Student: The target is Tail protein X from Pseudomonadota: MTKRDPINYRVRNGERLDQIIYRHYDIKSDELSDILEFIYVSNPHLAAIKQPFKTPLTIFLPSLPELVKSQGVNLWD

The starting nanobody, numbered sequentially along its chain, is: QVQLQESGGGLVQAGDSLRLSCTTSGSGFIIIATGWFRQAPGEEREFGASIESDGSTDYADSVKGRFTISRDNAKNTVYLQMNSLKAEDTAVYYCAAIVRLPRVPRLGLLYWGQGTQVTVSS

Structure prediction before any mutation:
Amino acid sequence: MTKRDPINYRVRNGERLDQIIYRHYDIKSDELSDILEFIYVSNPHLAAIKQPFKTPLTIFLPSLPELVKSQGVNLWD
Amino acid sequence: QVQLQESGGGLVQAGDSLRLSCTTSGSGFIIIATGWFRQAPGEEREFGASIESDGSTDYADSVKGRFTISRDNAKNTVYLQMNSLKAEDTAVYYCAAIVRLPRVPRLGLLYWGQGTQVTVSS
């Protein structure tokens, strides 16, 4: 349900990573920093690239698994 | 990326025992919890048992006393020992894991295996 096929996204000139993430994954604002980390782990080359992005640049956007809480009681709810 | 592989399912007689295994593969994550769920035809998937990273276990009432969940950390493998099996235990058994990235303590990622069939004949 939350999974999509992974894609290699060709960045448009002037985009920022948070814009791409919000548009592609349809996430809430409190999830953004966590998803950013997941994308950087998936794209280590981005650590050296300034934003807003300049073309040409391709970013791998992996499938996200279901997002759940990692702490507290009833983790499986 | 994280992958879960179940094994150990099959056809057994009522009263028999069976042990399921779930091996988690991949790197760069911390396993928070691993659990077993089951789904009989036409039914919703239901919780069976879980084990958290601190060793805490939990069981559905329907399996308490008959099923035991355990973990071998060296193999990243979680076991479900199922004793005194009944026909109503017939289901596809799914392994599930909640993991997190080391720098992302509040967000869990839930992964599922493909399932293993357990059939208990009378």

Tutor: Every structure and binding effect we discuss is computed, and none is measured.

Student: What does p.Leu109Phe do in the binder's CDR3 loop?

Tutor: It ranks about level with the start. Leucine rests against the target's Phe38 and Pro65, and the larger ring also reaches Leu67. That extra hydrophobic contact brings no clear gain here, so the start remains the working design.

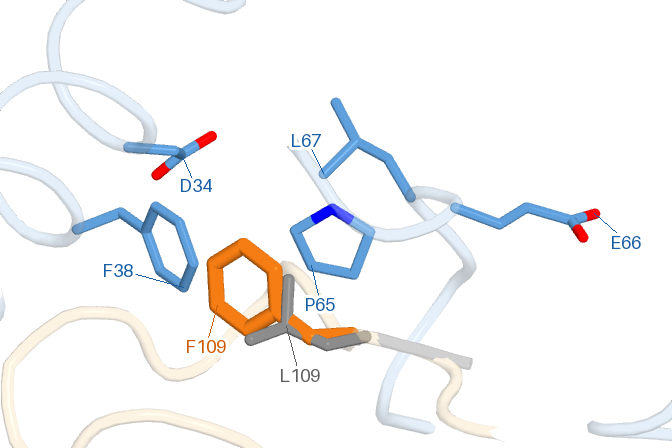
Binder swap p.Leu109Phe, with the old side chain gray, the new one orange, and target residues including Phe38, Pro65 and Leu67 blue. Throughout, dashed lines are the polar contacts of just the one model drawn; the text goes by what most predictions agree on, which may be fewer bonds.

Student: And p.Leu109Ile?

Tutor: It is predicted to bind more weakly, so leucine stays. The complex is too uncertain to read contacts from. Isoleucine is similarly hydrophobic but branches closer to the backbone, which may fit poorly against the target's Phe38 and Pro65.

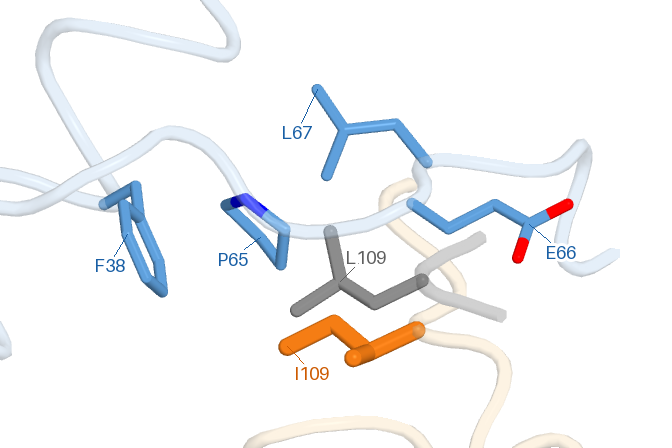
Swap p.Leu109Ile beside target Phe38, Pro65 and Leu67.

Student: What about p.Gly108Ala, next door?

Tutor: That design ranks worse. Gly108 makes a backbone-to-backbone hydrogen bond with Val68, in a target strand. Alanine has no reliable placement, but perhaps even a methyl group crowds such closely paired backbones.

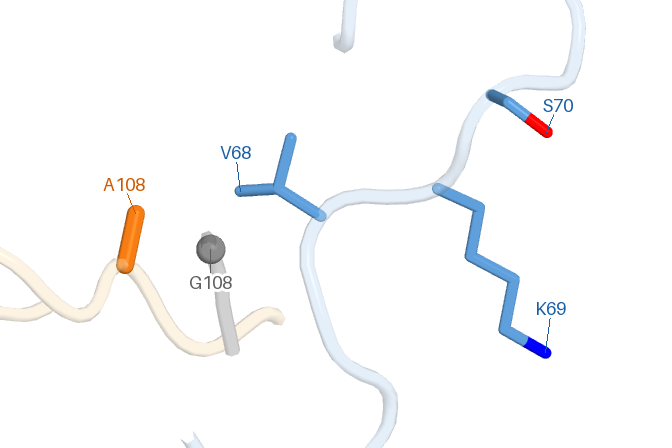
Swap p.Gly108Ala near target Val68, Lys69 and Ser70.

Student: How does p.Ile98Arg fare, earlier in CDR3?

Tutor: It comes out behind in the prediction. Ile98 nestles against the target's Val68, Leu75 and Trp76. Arginine's position is uncertain, though burying a charge in that hydrophobic cluster is probably costly.

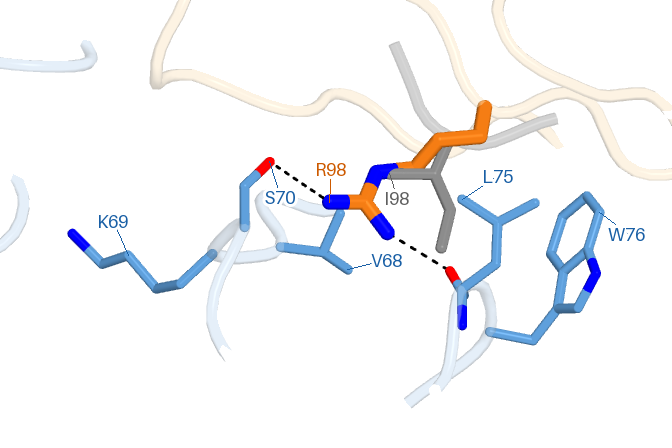
Swap p.Ile98Arg with target Val68, Leu75 and Trp76.

Student: And p.Gly108Asn?

Tutor: This is predicted to weaken binding. Asparagine can form hydrogen bonds, but no dependable structure shows it preserving or replacing glycine's bond to target Val68. Its side chain may simply lack room.

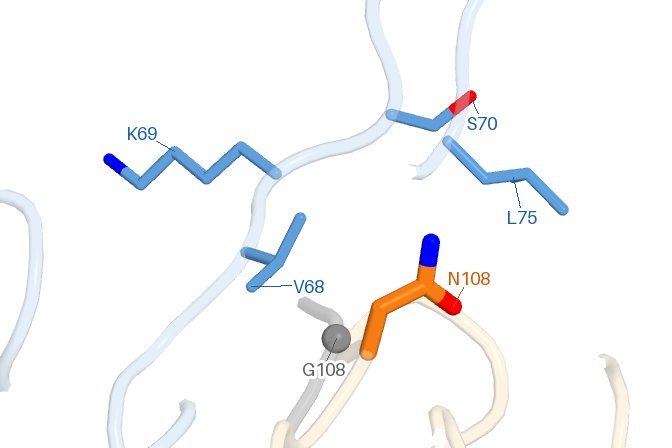
Swap p.Gly108Asn near target Val68, Ser70 and Leu75.

Student: What happens with p.Val104Ala in CDR3?

Tutor: It is predicted to bind more tightly and becomes the working design. Valine touches Asp34 and Glu37 on a target helix, while alanine touches only Glu37. Less nonpolar bulk beside these acids may leave them better hydrated, although the contacts alone don't explain the gain.

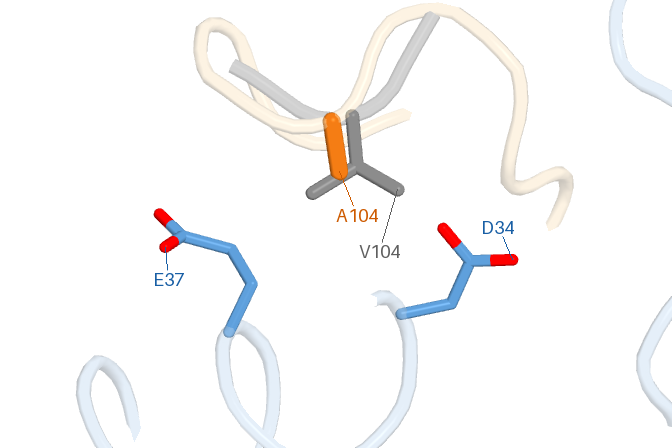
Swap p.Val104Ala beside target Asp34 and Glu37.

Student: With Ala104 in the binder, what does p.Gly108Leu do?

Tutor: It ranks far worse. Where glycine pairs with the backbone of target Val68, leucine yields no trustworthy arrangement. That again suggests a shortage of space.

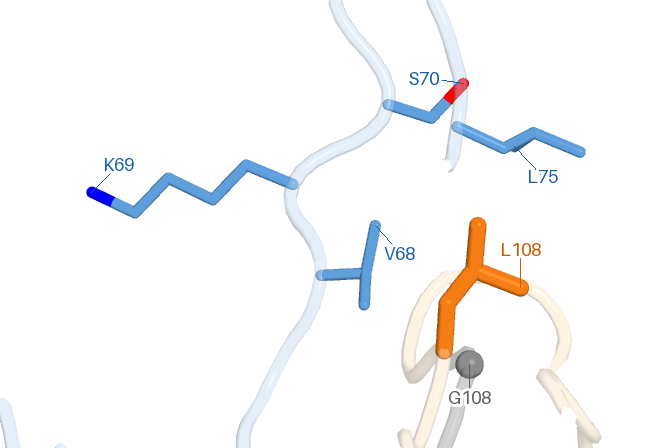
Swap p.Gly108Leu near target Val68, Ser70 and Leu75.

Student: How about p.Leu110Lys, also in CDR3?

Tutor: Predicted binding is about unchanged, so leucine stays. Lysine keeps the backbone hydrogen bond to target Glu66 and the packing against Glu66, Val68 and Trp76, presumably through its long hydrocarbon stem. It adds a salt bridge to Glu66, but hydrogen bonds from binder Ser50 to target Trp76 and from binder Pro105 to target Gln71 disappear, possibly cancelling the benefit.

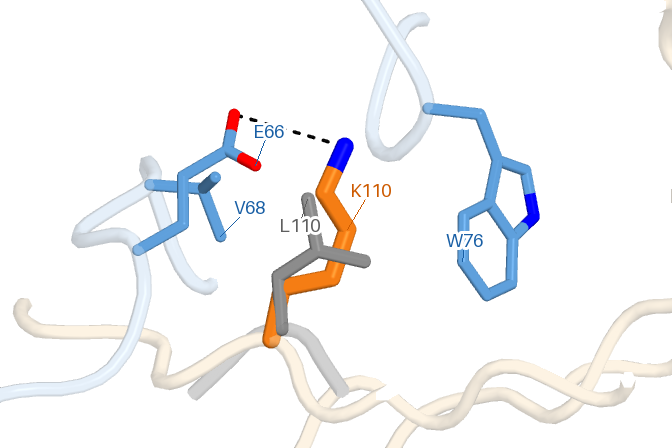
Swap p.Leu110Lys with target Glu66, Val68 and Trp76.

Student: And p.Gly108Asn, now alongside the binder's Ala104?

Tutor: It falls far behind the working design in the prediction. Glycine's link to target Val68 again gives way to an uncertain complex, so asparagine is disfavored in both backgrounds.

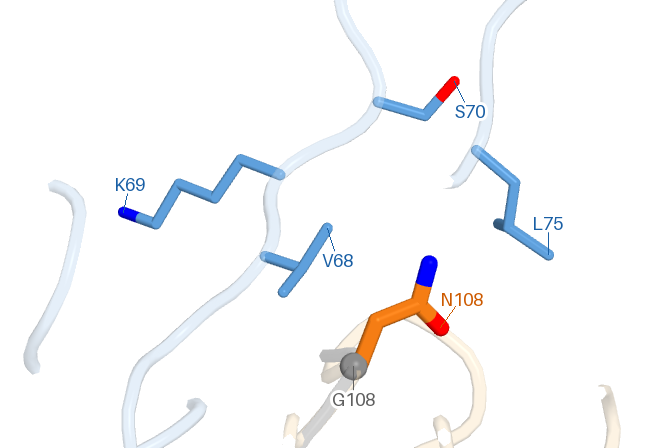
Swap p.Gly108Asn beside target Val68, Lys69 and Ser70.

Student: What does p.Tyr111Asn do at the end of CDR3?

Tutor: It is predicted to weaken binding greatly. Tyr111 lies against target Pro65, and aromatic rings generally pack well on proline. Asparagine cannot be placed with confidence, and is probably too small and polar to substitute.

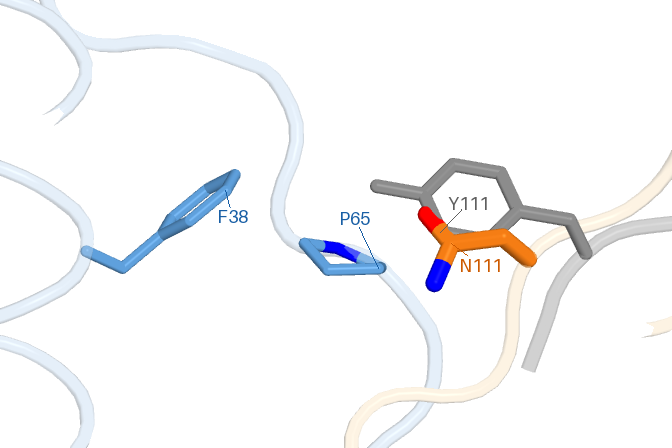
Swap p.Tyr111Asn near target Phe38 and Pro65.

Student: And p.Leu110Pro?

Tutor: That design is far inferior by the score, with no credible binding geometry. Leucine and lysine both pair with the backbone of target Glu66. Proline lacks an amide hydrogen and restricts the chain, so it likely disrupts that pairing.

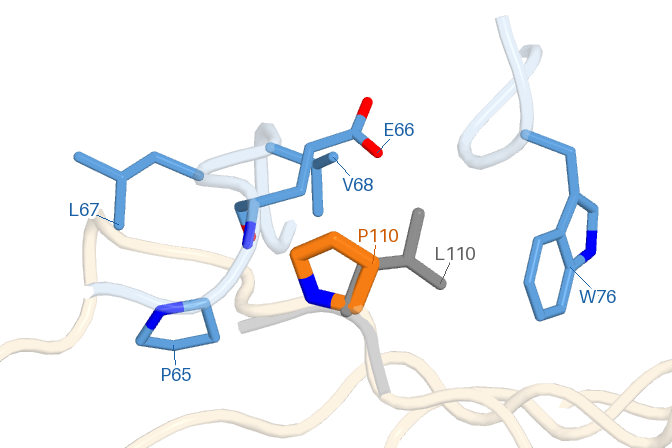
Swap p.Leu110Pro laid onto the earlier design's pose, with target Glu66, Val68 and Trp76.

Student: What about p.Leu101His in CDR3?

Tutor: It is predicted to bind much more weakly. Leu101 sits against Glu37, Phe38 and Val41 on the target helix. Histidine's contacts are unresolved, but a flat, polar ring may suit this largely hydrophobic patch poorly.

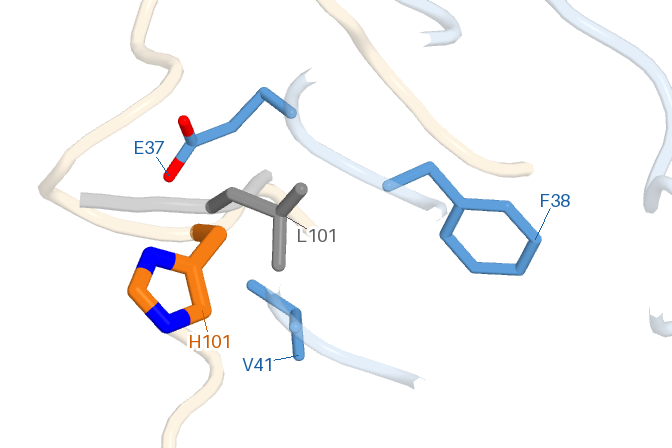
Swap p.Leu101His overlaid on the earlier pose, with target Glu37, Phe38 and Val41.

Student: Over in CDR1, how does p.Ala33Trp fare?

Tutor: It ranks far worse. The small Ala33 touches target Trp76. The variant gives no reliable complex, but a bulky indole could occupy the space that the target's own tryptophan needs.

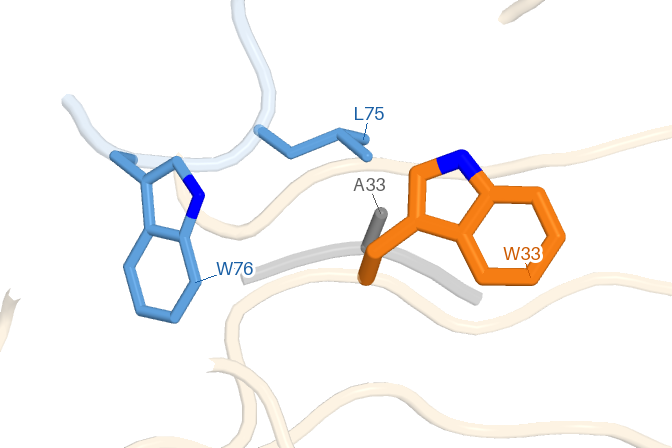
Swap p.Ala33Trp beside target Leu75 and Trp76.

Student: And p.Leu101Tyr?

Tutor: It is inferior by the score. Tyrosine retains contact with the target's Phe38 and Val41 but loses Glu37, and binder Ser50 loses its hydrogen bond to target Trp76. The longer ring may shift how the binder sits.

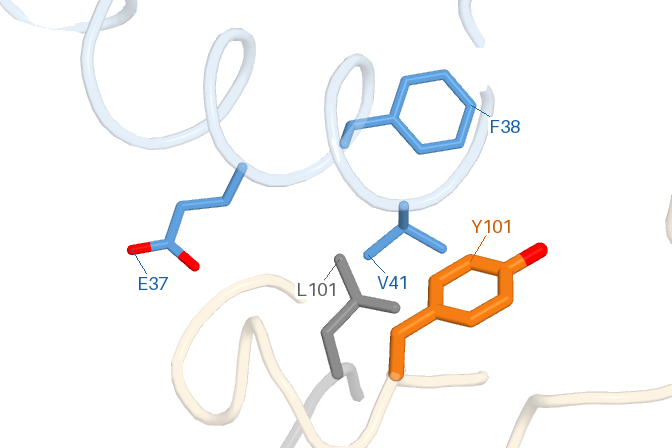
Swap p.Leu101Tyr with target Glu37, Phe38 and Val41.

Student: What does p.Leu109Phe do now that the binder carries Ala104?

Tutor: It comes out ahead in the prediction and joins the working design. The ring again adds target Leu67 to Phe38 and Pro65. Binder Leu107 also gains packing on target Glu31 and a backbone hydrogen bond to Asp34, while binder Ser50 and Pro105 lose their bonds to target Trp76 and Gln71, respectively. Since this swap is neutral in the starting design, its value seems to depend on the rest of the loop.

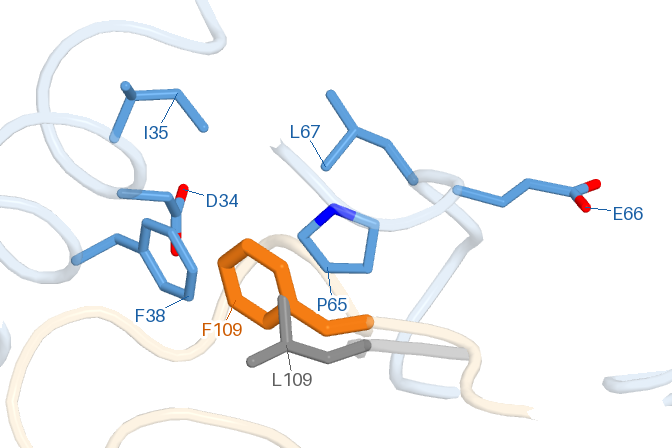
Swap p.Leu109Phe among target Asp34, Phe38, Pro65 and Leu67.

Student: How about p.Pro105Val in that loop?

Tutor: It is predicted to weaken binding sharply. The backbone of Pro105 hydrogen-bonds to target Ser70, whereas valine's placement is uncertain. Proline's rigidity may hold the loop in a useful turn.

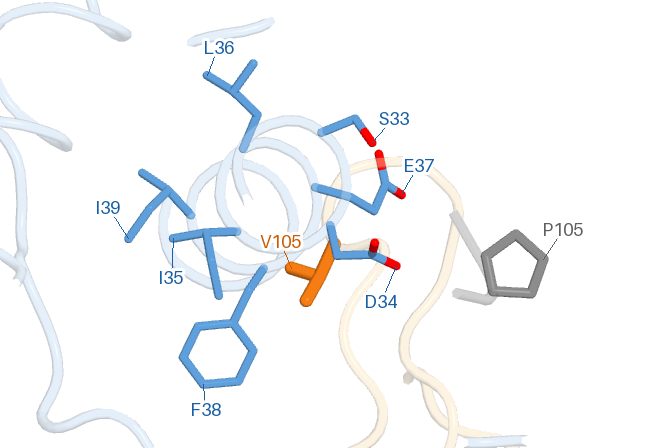
Swap p.Pro105Val overlaid on the earlier pose, with target Asp34, Glu37 and Phe38.

Student: And nearby p.Arg103Ser?

Tutor: That ranks far worse. In the working design, Arg103 lies against target Glu37 and forms a salt bridge with it. Serine leaves the complex poorly defined, plausibly because it has neither the reach nor the charge.

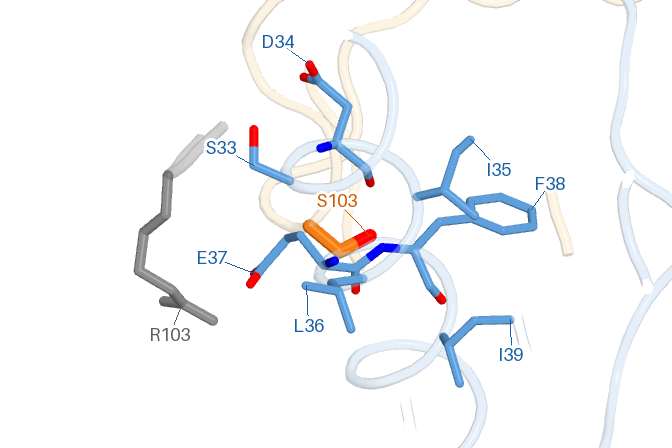
Swap p.Arg103Ser laid onto the earlier pose, with target Asp34, Glu37 and Phe38.

Student: What happens with p.Leu101Phe?

Tutor: It comes out far behind in the prediction. Leucine here touches the target's Glu37 and Phe38, while phenylalanine finds no convincing placement. Hydrophobicity alone seems insufficient, since histidine, tyrosine and phenylalanine all lose ground despite their differing polarity.

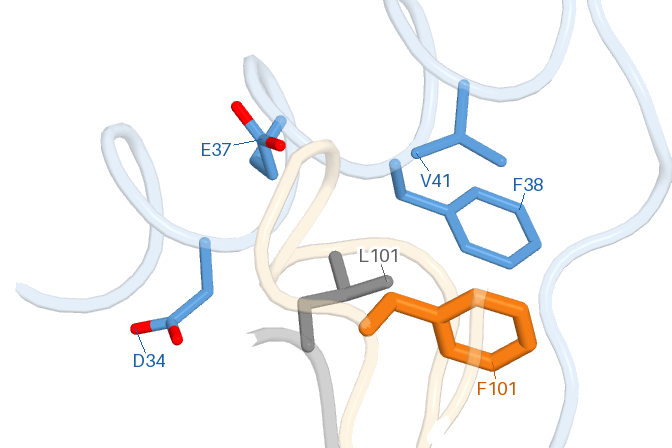
Swap p.Leu101Phe overlaid on the earlier pose, with target Glu37, Phe38 and Val41.

Student: And p.Leu101Pro?

Tutor: It is predicted to strengthen binding and is kept. Proline preserves the packing on target Glu37 and Phe38. Binder Arg106 gains a backbone-to-backbone hydrogen bond with target Ser70, and binder Phe109 reaches target Leu64, though binder Ala104 leaves target Glu37. A compact, rigid residue may settle the loop into a better-fitting shape.

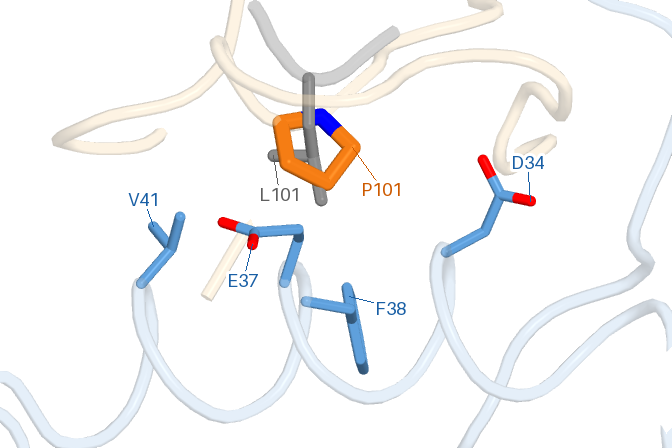
Swap p.Leu101Pro beside target Glu37, Phe38 and Val41.

Student: Which design is best overall?

Tutor: The one carrying p.Leu101Pro + p.Val104Ala + p.Leu109Phe. It ranks far better than the start, with moderate confidence in its predicted interface.

Its sequence is: QVQLQESGGGLVQAGDSLRLSCTTSGSGFIIIATGWFRQAPGEEREFGASIESDGSTDYADSVKGRFTISRDNAKNTVYLQMNSLKAEDTAVYYCAAIVRPPRAPRLGFLYWGQGTQVTVSS

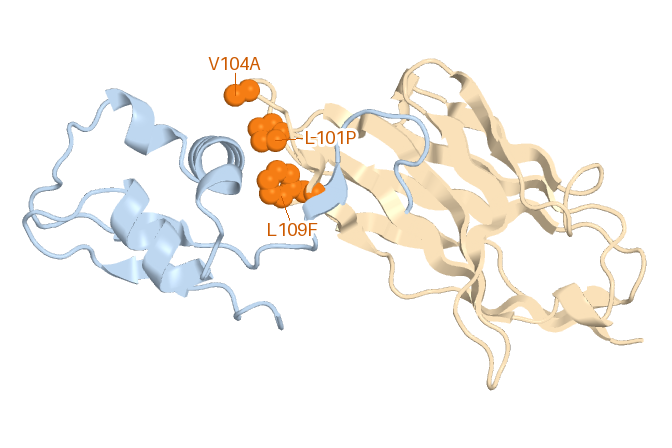
The whole final complex, with the target pale blue, the binder pale orange and the changed side chains as orange spheres.

Student: So what does this target want from a binder?

Tutor: The predictions favor a mostly hydrophobic pocket for target Trp76, formed by binder Ala33, Phe37, Ser50, Ala96, Ile98 and Leu110, with position 33 small and 98 nonpolar.

They also favor backbone pairing from binder Gly108 and Leu110 to target Val68 and Glu66. Glycine beats every replacement tried at 108, while 110 tolerates lysine. Alongside, aromatic rings at binder 109 and 111 cover target Pro65, with the first also reaching Phe38, Leu64 and Leu67.

For the loop facing the target helix, they prefer proline at binder 101 and 105, a small alanine at 104, and a positive arginine at 103 to meet target Glu37. Binder Arg106 and Leu107 add backbone hydrogen bonds to target Asp34.

In the binder, the predictions argue against bulk at 33, arginine at 98, aromatic rings at 101, a side chain at 108, isoleucine at 109 and proline at 110, and against giving up the charge at 103, the proline at 105 or the ring at 111.